Substitutions in a minibinder against a Schlafen group 3-like helicase domain protein

The target is a bacterial Schlafen group 3-like DNA/RNA helicase domain-containing protein.

Target sequence: MGKGSERIGLVASSNAIRLKPEGIFVKGEIDPIYWFLKDKNDIRSSHYLEDVATEFDVQGLEIDWVGVCWDANFRFENGEWITYNFSGSKWQSVRDLERQKYIANSYRVLLTRGRQGVVIFVPEGDDADLTRPSSFYDGIYEFLKSCGIEEI

Starting binder sequence: RAFIIPTGEDASEEEKEKQENMLEKLEEPTQKSMIKFAAKLVLQEVEGKDLSEEEKEKKINKILDQYEELKEKVKGMSPSEILTFVKNLLLS

Folding the sequences together gives this model.
């Protein structure tokens, strides 16, 4: 476990299902041996950044740099963090306290997987798409800015 | 839009403090939101002609006004324990 990959890895919540329009394809299954141990120059390394790991895949493991891809299942609204689940064609607030805690904890896990640091991606959204208007993401953006974290 | 937080041994104390502060600010509002949601669930169960939406909000705000006192008591509780704790506060 202490000999993790020297690679950059993309991660997202297992419930971050509206990231495809951003070019981010969250998979529920990855092979940890290939994801963490494969050489950057391996033929499969061009595929490496397309395999976004979830909290299930990286729990208890760290890599050098983690890219956390934030989605609308966890939003900062009116001074509160609210959890959402995508059902059918729309986001609905989570009505189960255990699930709410799980989603919040999953983001904490993802944010702490990088030994050298973390990069956080916040979508801009698309106001023409009701499942990902900019308002779902702007609160996340403003929260991070309010913490003094460097935007790049 | 992208942000960066260096956390390795080359990160400054200011950068490390920013990460710690961000994680704390993420956790505290989340715990408060869980208490608020638990109160809404309990009041929905006892919903009737006796409680308007305004009356429900007053009861929720009364619990939230006690948040600083309550947060240490609920720290470490499972979601089901939080629900039971809030139920006892509202229905006792």

All structures here are computed, and every binding outcome is a prediction drawn from them, not a measurement.

Trial 1 changes binder Thr7 to Val. This loop threonine hydrogen bonds to the backbone of target Gly114, Gln116 and Gly117. The variant's predicted affinity seems about the same as that of the starting sequence, which remains the working design. Val7 keeps the main-chain bond to Gln116 and rests against that residue, so the lost bonds to the glycines appear dispensable.

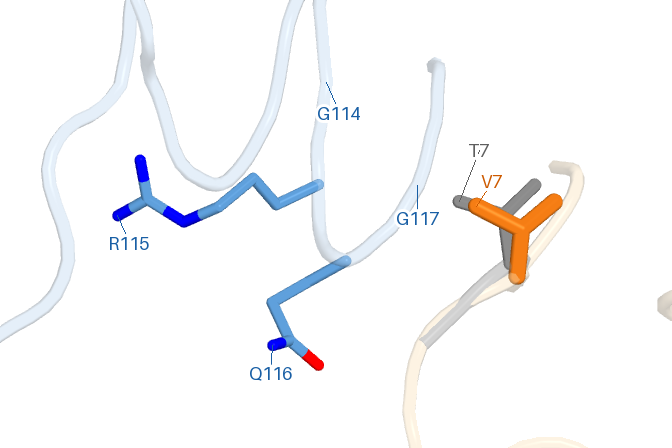
Binder Thr7 to Val, with the old side chain gray, the new one orange, and target Gly114, Arg115, Gln116 and Gly117 blue. Throughout, dashed lines are the polar contacts of just the one model drawn; the discussion ignores those that don't recur across predictions.

Trial 2 changes Met22 to Arg and Met34 to Gln in the binder's first helix. Met22 lies among target Leu111, Phe143, Leu144, Cys147 and Ile149, while Met34 meets target Leu97 and Lys101. Predicted affinity is sharply down. The binder cannot be placed reliably. A charge in the hydrophobic patch around position 22 is a plausible cause, though the substitutions are not separated.

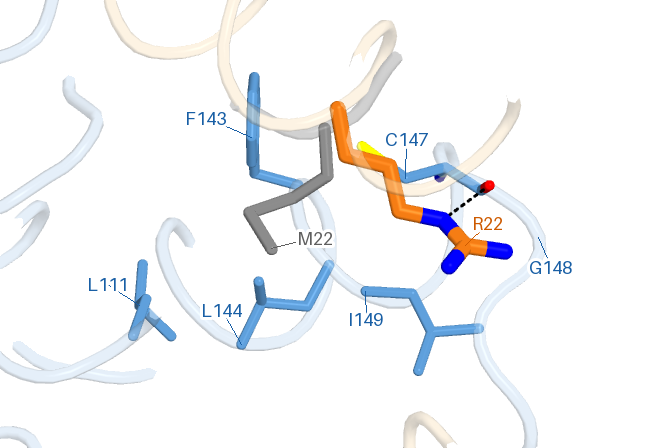
Binder Met22 to Arg, with target Leu111, Phe143, Leu144, Cys147 and Ile149.

Trial 3 evaluates Ile4 to Phe in the binder's strand, where isoleucine touches target Trp65, Val119, Glu150 and Ile152. The result is predicted to be a looser binder than the working design. Phe4 retains most of those contacts, but the nearby binder loop gains backbone bonds and binder Phe37 leaves target Arg95 and Gln100. The ring may shift how the whole binder sits.

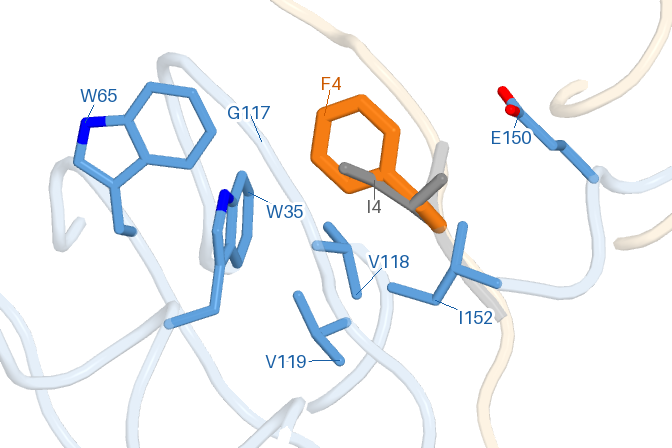
Binder Ile4 to Phe, with target Trp65, Val119, Glu150 and Ile152.

Trial 4 changes Phe3 to Glu. This binder strand residue pairs its backbone with target Ile120 and nestles among target Val122, Tyr141, Leu144, Lys145 and Ile149 through Glu151. Bearing this substitution, the binder is expected to bind far less strongly. No dependable bound structure emerges, probably because a carboxylate suits neither the nonpolar groups nor the neighboring acids.

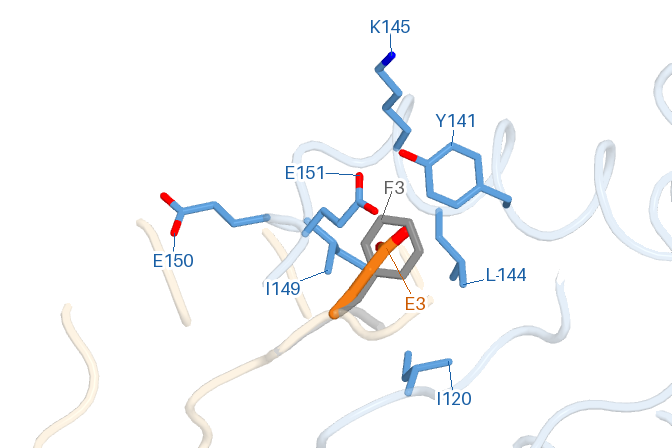
Binder Phe3 to Glu, with target Ile120, Tyr141, Leu144, Lys145 and Ile149.

Trial 5 changes Lys25 to Trp, where the binder's first helix leans on target Phe143. The predicted effect is that binding gets weaker. Trp25 reaches target Cys147 as well as Phe143, but binder Met22 loses Phe143 and binder Phe3 loses target Val122. The bulky ring may gain its contact at the expense of existing packing.

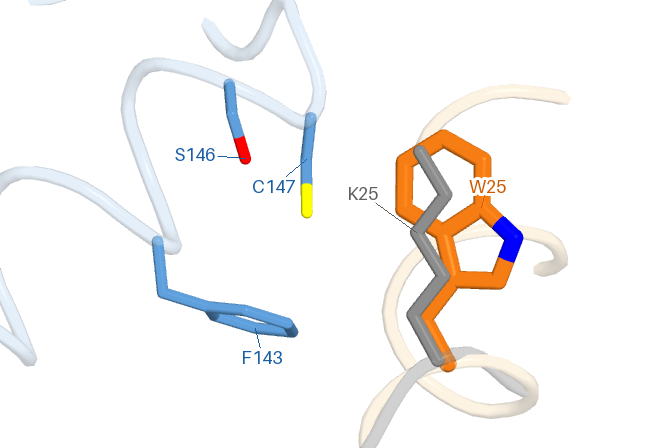
Binder Lys25 to Trp, with target Phe143, Ser146 and Cys147.

Trial 6 changes binder Ile4 to Ala and Leu23 to Ala. Ile4 sits against target Trp65, Val119, Glu150 and Ile152, and helical Leu23 against target Leu111. Modelled affinity appears much lower than the working design's. The binder's placement becomes uncertain, and trimming strand and helix together may remove too much nonpolar surface.

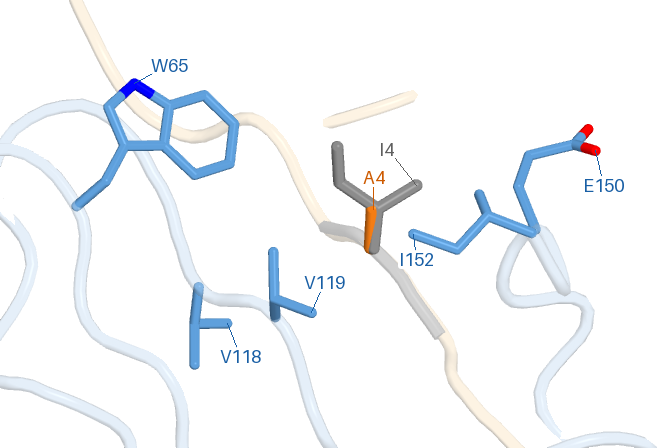
Binder Ile4 to Ala, with target Trp65, Val119, Glu150 and Ile152.

Trial 7 changes Leu23 to Val and Glu27 to Leu in the binder's first helix. Leu23 contacts target Leu111, and Glu27 grazes target Arg108. Computed affinity goes down. There is no trustworthy complex to inspect. Valine is shorter and less suited to a helix, and Leu27 removes a negative charge near the arginine, so either could contribute.

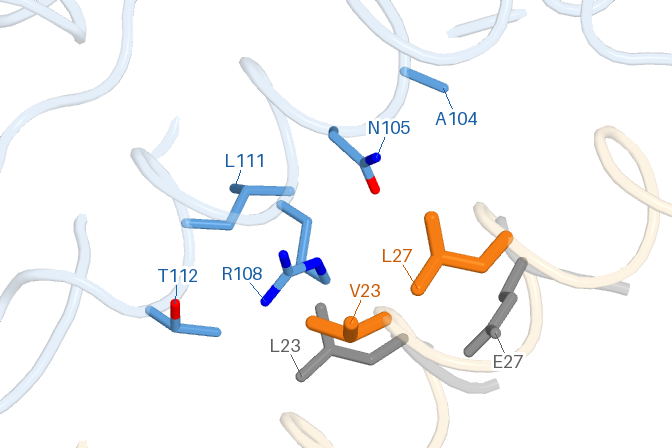
Binder Leu23 to Val and Glu27 to Leu, with target Arg108, Leu111 and Thr112.

Trial 8 tests binder Ser33 to Gly, at a helical position that only brushes target Glu80, Trp81 and Ile82. The resulting binder is modelled as looser than the working design. Gly33 makes no lasting contact, and binder Phe37 loses target Gln100. Glycine's flexibility may unsettle this part of the helix.

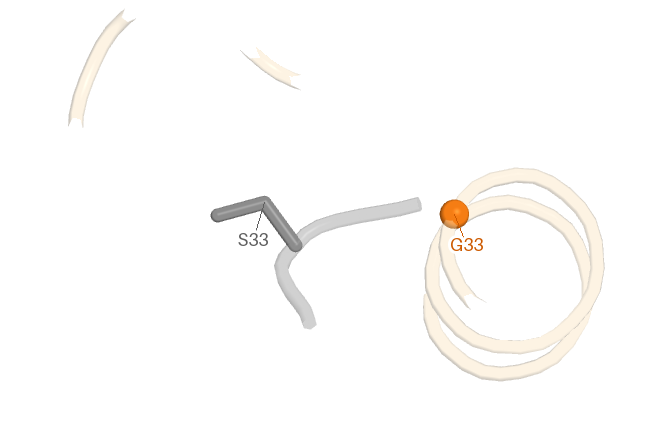
Binder Ser33 to Gly, with the old binder overlaid on the new pose and no target residue near enough to draw.

Trial 9 changes binder Arg1 to Lys and Ala38 to Leu. Arg1 begins the strand, bonding to the backbone of target Val122 and Pro123, touching Glu124 and Tyr141, and forming a salt bridge with Asp138. Helical Ala38 scarcely reaches target Leu97. With both substitutions, the binder is predicted to bind less strongly. Its position is unresolved. Lysine keeps the charge but may miss arginine's reach and hydrogen bonding, or Leu38 may crowd its surroundings.

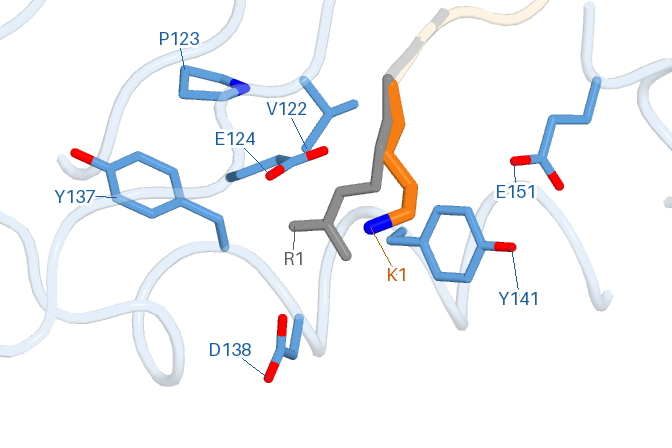
Binder Arg1 to Lys, with target Val122, Pro123, Glu124, Asp138 and Tyr141.

Trial 10 changes binder Ile4 to Val, shortening the strand side chain that meets target Trp65, Val119, Glu150 and Ile152. The expected effect is weaker binding. No reliable arrangement is found, so contacts cannot explain why so small a change matters.

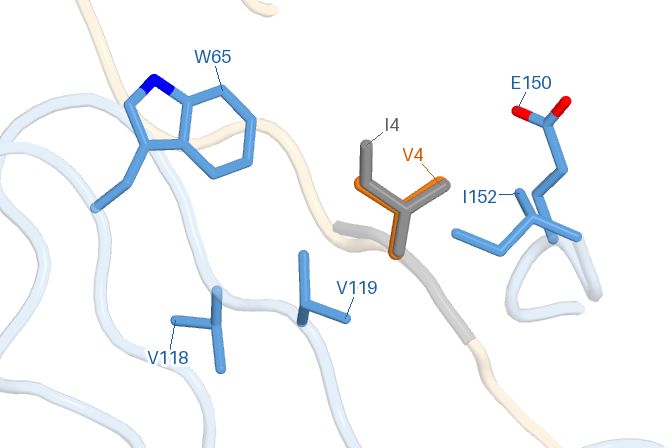
Binder Ile4 to Val, with target Trp65, Val119, Glu150 and Ile152.

Trial 11 changes Gln44 to Glu in the binder's first helix, where glutamine has no consistent target contact. Predicted affinity seems higher, and the variant becomes the working design. Glu44 also lacks a consistent partner in this model, and binder Met22 loses target Phe143. The contacts do not explain the gain, although longer-range charge attraction is possible.

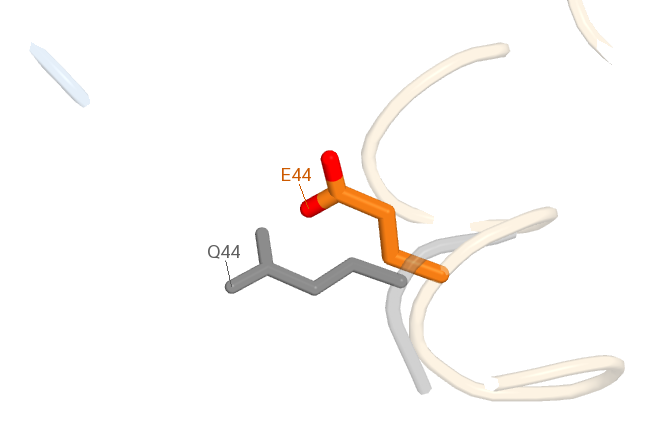
Binder Gln44 to Glu, with no target residue near enough to draw.

Trial 12 changes binder Pro6 to Leu and Leu26 to Trp. Pro6 ends the strand, skimming target Trp65, Gln116 and Gly117, while helical Leu26 touches target Trp70 and Phe74. Predicted affinity is down by a large margin. Leu6 rests on Trp65, and Trp26 spreads across target Phe74, Trp81, Tyr107, Arg108, Leu111 and Phe143. However, binder Ile5, Lys18 and Leu23 lose contacts with target Val118, Gly148 and Leu111, respectively. The added bulk may pry other parts of the interface apart.

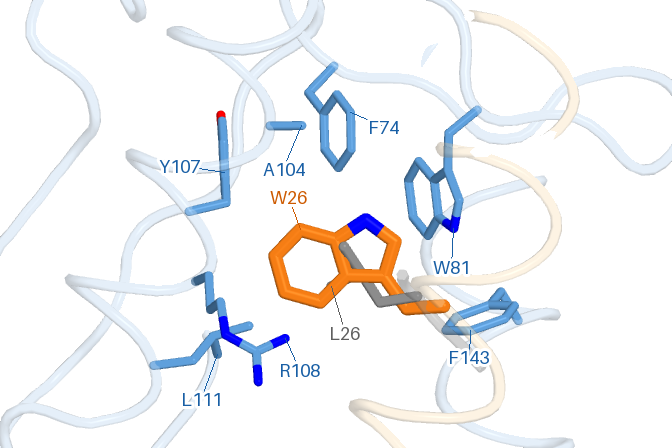
Binder Leu26 to Trp, with target Phe74, Trp81, Tyr107, Arg108, Leu111 and Phe143.

Trial 13 evaluates Met34 to Thr with Ala38 to Trp in the binder's first helix. Met34 lies against target Leu97 and Lys101, and Ala38 just reaches Leu97. The result is a much looser binder in the prediction. Neither new residue holds a target contact, and binder Leu83 also loses Leu97, suggesting that covering this target leucine matters.

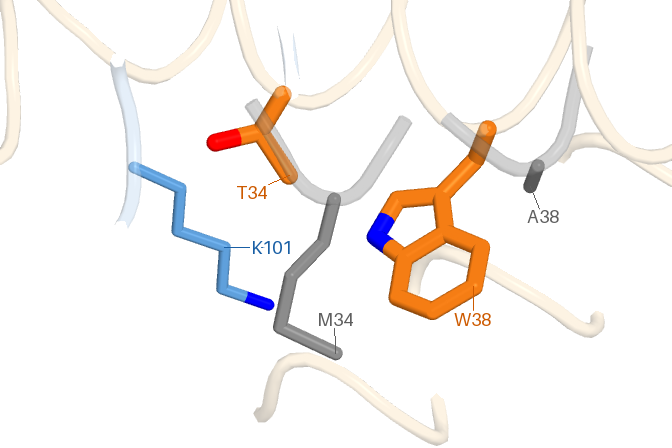
Binder Met34 to Thr and Ala38 to Trp near target Lys101, with the old binder overlaid on the new pose.

Trial 14 changes binder Pro6 to Ser and Thr7 to Tyr, where strand turns into loop. Pro6 lightly touches target Trp65, Gln116 and Gly117, and Thr7 bonds to the backbone of Gln116 and Gly117. Carrying this pair, the binder is expected to bind less strongly. Ser6 remains peripheral, while Tyr7 makes the same contacts as the tolerated Val7. Lost proline rigidity or tyrosine's bulk could be responsible.

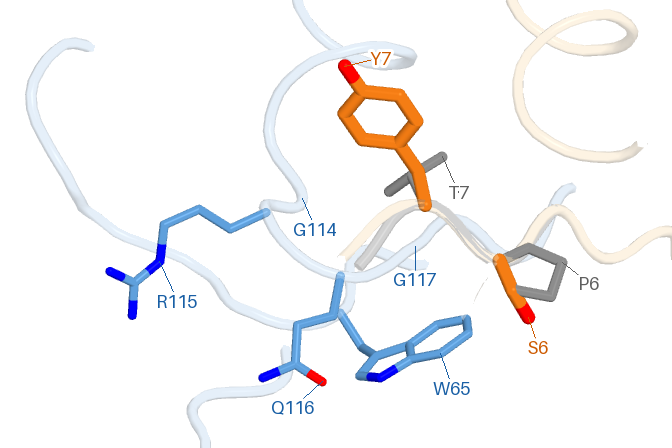
Binder Pro6 to Ser and Thr7 to Tyr, with target Trp65, Gln116 and Gly117.

Trial 15 changes binder Met22 to Gln alone. The methionine extends from the first helix toward target Leu111, Leu144, Cys147 and Ile149. The computed effect is that binding gets much weaker. The binder finds no convincing position. Glutamine is similar in size but polar, so this site likely needs hydrophobic character, consistent with the earlier variant containing Arg22.

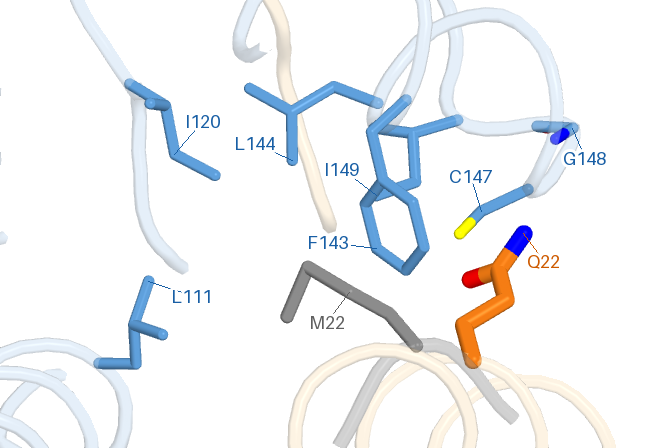
Binder Met22 to Gln, with target Leu111, Leu144, Cys147 and Ile149.

Trial 16 changes binder Ile4 to Thr and Pro29 to Glu. Ile4 contacts target Trp65, Val119, Glu150 and Ile152, while Pro29, within the first helix, contacts target Phe76 and Trp81. Modelled affinity appears far higher, and both substitutions join Glu44 in the working design. Thr4 keeps the backbone bond to Glu150 but gives up Trp65 and Val119. Binder Glu29 and Leu26 now meet target Phe143, binder Ser33 settles against Trp81, and binder Lys40 forms a salt bridge with target Glu80. Removing proline may let the helix seat better, but neither substitution is tested alone.

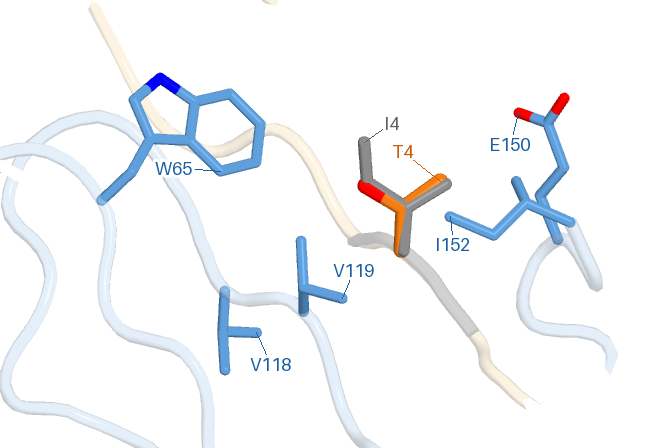
Binder Ile4 to Thr, with target Trp65, Val119, Glu150 and Ile152.

Trial 17 applies binder Phe3 to Glu to this updated design, where the ring touches target Tyr141, Leu144, Lys145 and Ile149 through Glu151. Predicted affinity is down. Glu3 keeps the backbone bond to target Ile120 but loses Leu144, Lys145 and Glu151, and binder Thr4 loses its bond to Glu150. The ring probably helps hold the adjoining strand in place.

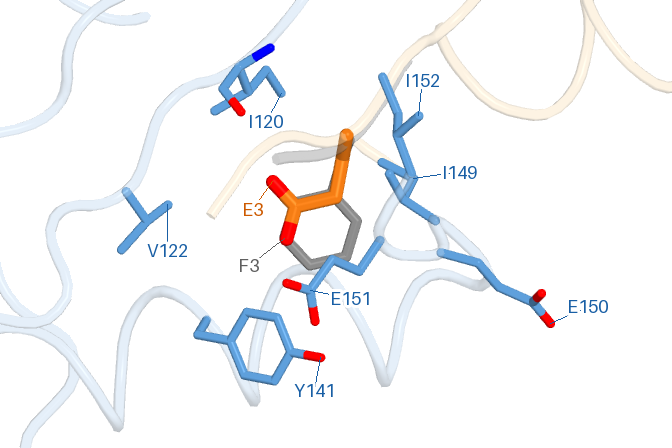
Binder Phe3 to Glu, with target Ile120, Tyr141, Ile149 and Glu150.

Trial 18 tests Leu41 to Trp and Glu44 to Lys in the binder's first helix. Leu41 grazes target Arg95, with which Glu44 now forms a salt bridge. The variant is predicted to bind about as tightly as the working design, which stays unchanged. Neither new residue keeps a target contact, suggesting that the bridge is not essential, unless the substitutions offset each other.

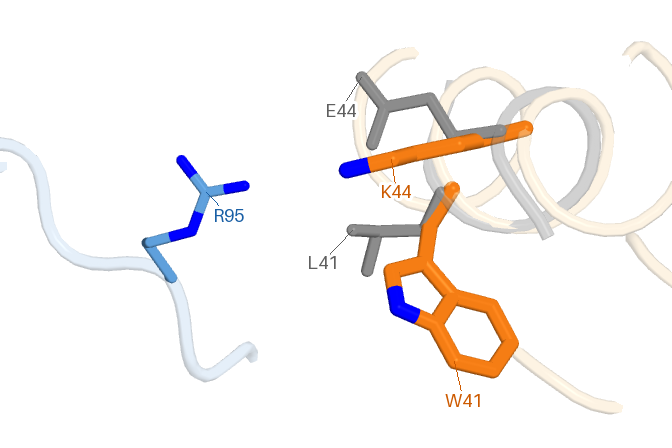
Binder Leu41 to Trp and Glu44 to Lys, with target Arg95.

The best design overall comes from trial 16 and carries Ile4 to Thr, Pro29 to Glu and Gln44 to Glu. It is predicted to bind far more strongly than the starting binder, and its interface is modelled with confidence.

Final binder sequence: RAFTIPTGEDASEEEKEKQENMLEKLEEETQKSMIKFAAKLVLEEVEGKDLSEEEKEKKINKILDQYEELKEKVKGMSPSEILTFVKNLLLS

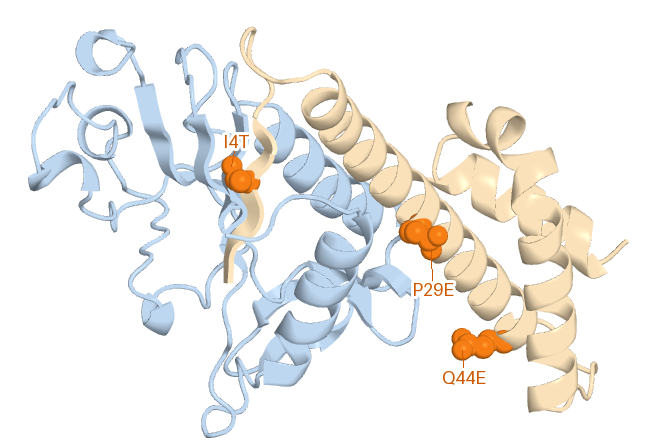
The final complex, with the target pale blue, the binder pale orange and side chains that differ from the start as orange spheres.

The predictions favor a binder whose opening strand and loop pair with the target backbone at Gln116, Val118, Ile120, Val122, Glu150 and Ile152. On that strand they favor aromatic Phe3, set against target Tyr141, Leu144 and Ile149, and retain Arg1 beside target Asp138. Binder position 7 accepts threonine or valine. Position 4 follows no simple size rule: phenylalanine and valine fare worse than isoleucine, and threonine is seen only alongside Glu29.

Along the binder's first helix, the clearest preference is for hydrophobic Met22 against target Leu111, Cys147 and Ile149. Paired substitutions more tentatively support nonpolar Leu23, Leu26 and Met34, the last joining binder Phe37, Pro79 and Leu83 around target Leu97. The favored design has glutamate in place of proline at 29. It also matches charges, with binder Glu27 facing target Arg108, binder Lys36 and Lys40 facing target Glu80, and binder Glu44 facing target Arg95, though that last bridge appears optional.

The predictions disfavor an acid at binder position 3, polar or charged residues at 22, glycine at 33, and tryptophan at 25 or, less certainly, 26. A larger side chain that touches more of this target can still lower predicted affinity, so the contacts lost elsewhere deserve as much attention as those gained.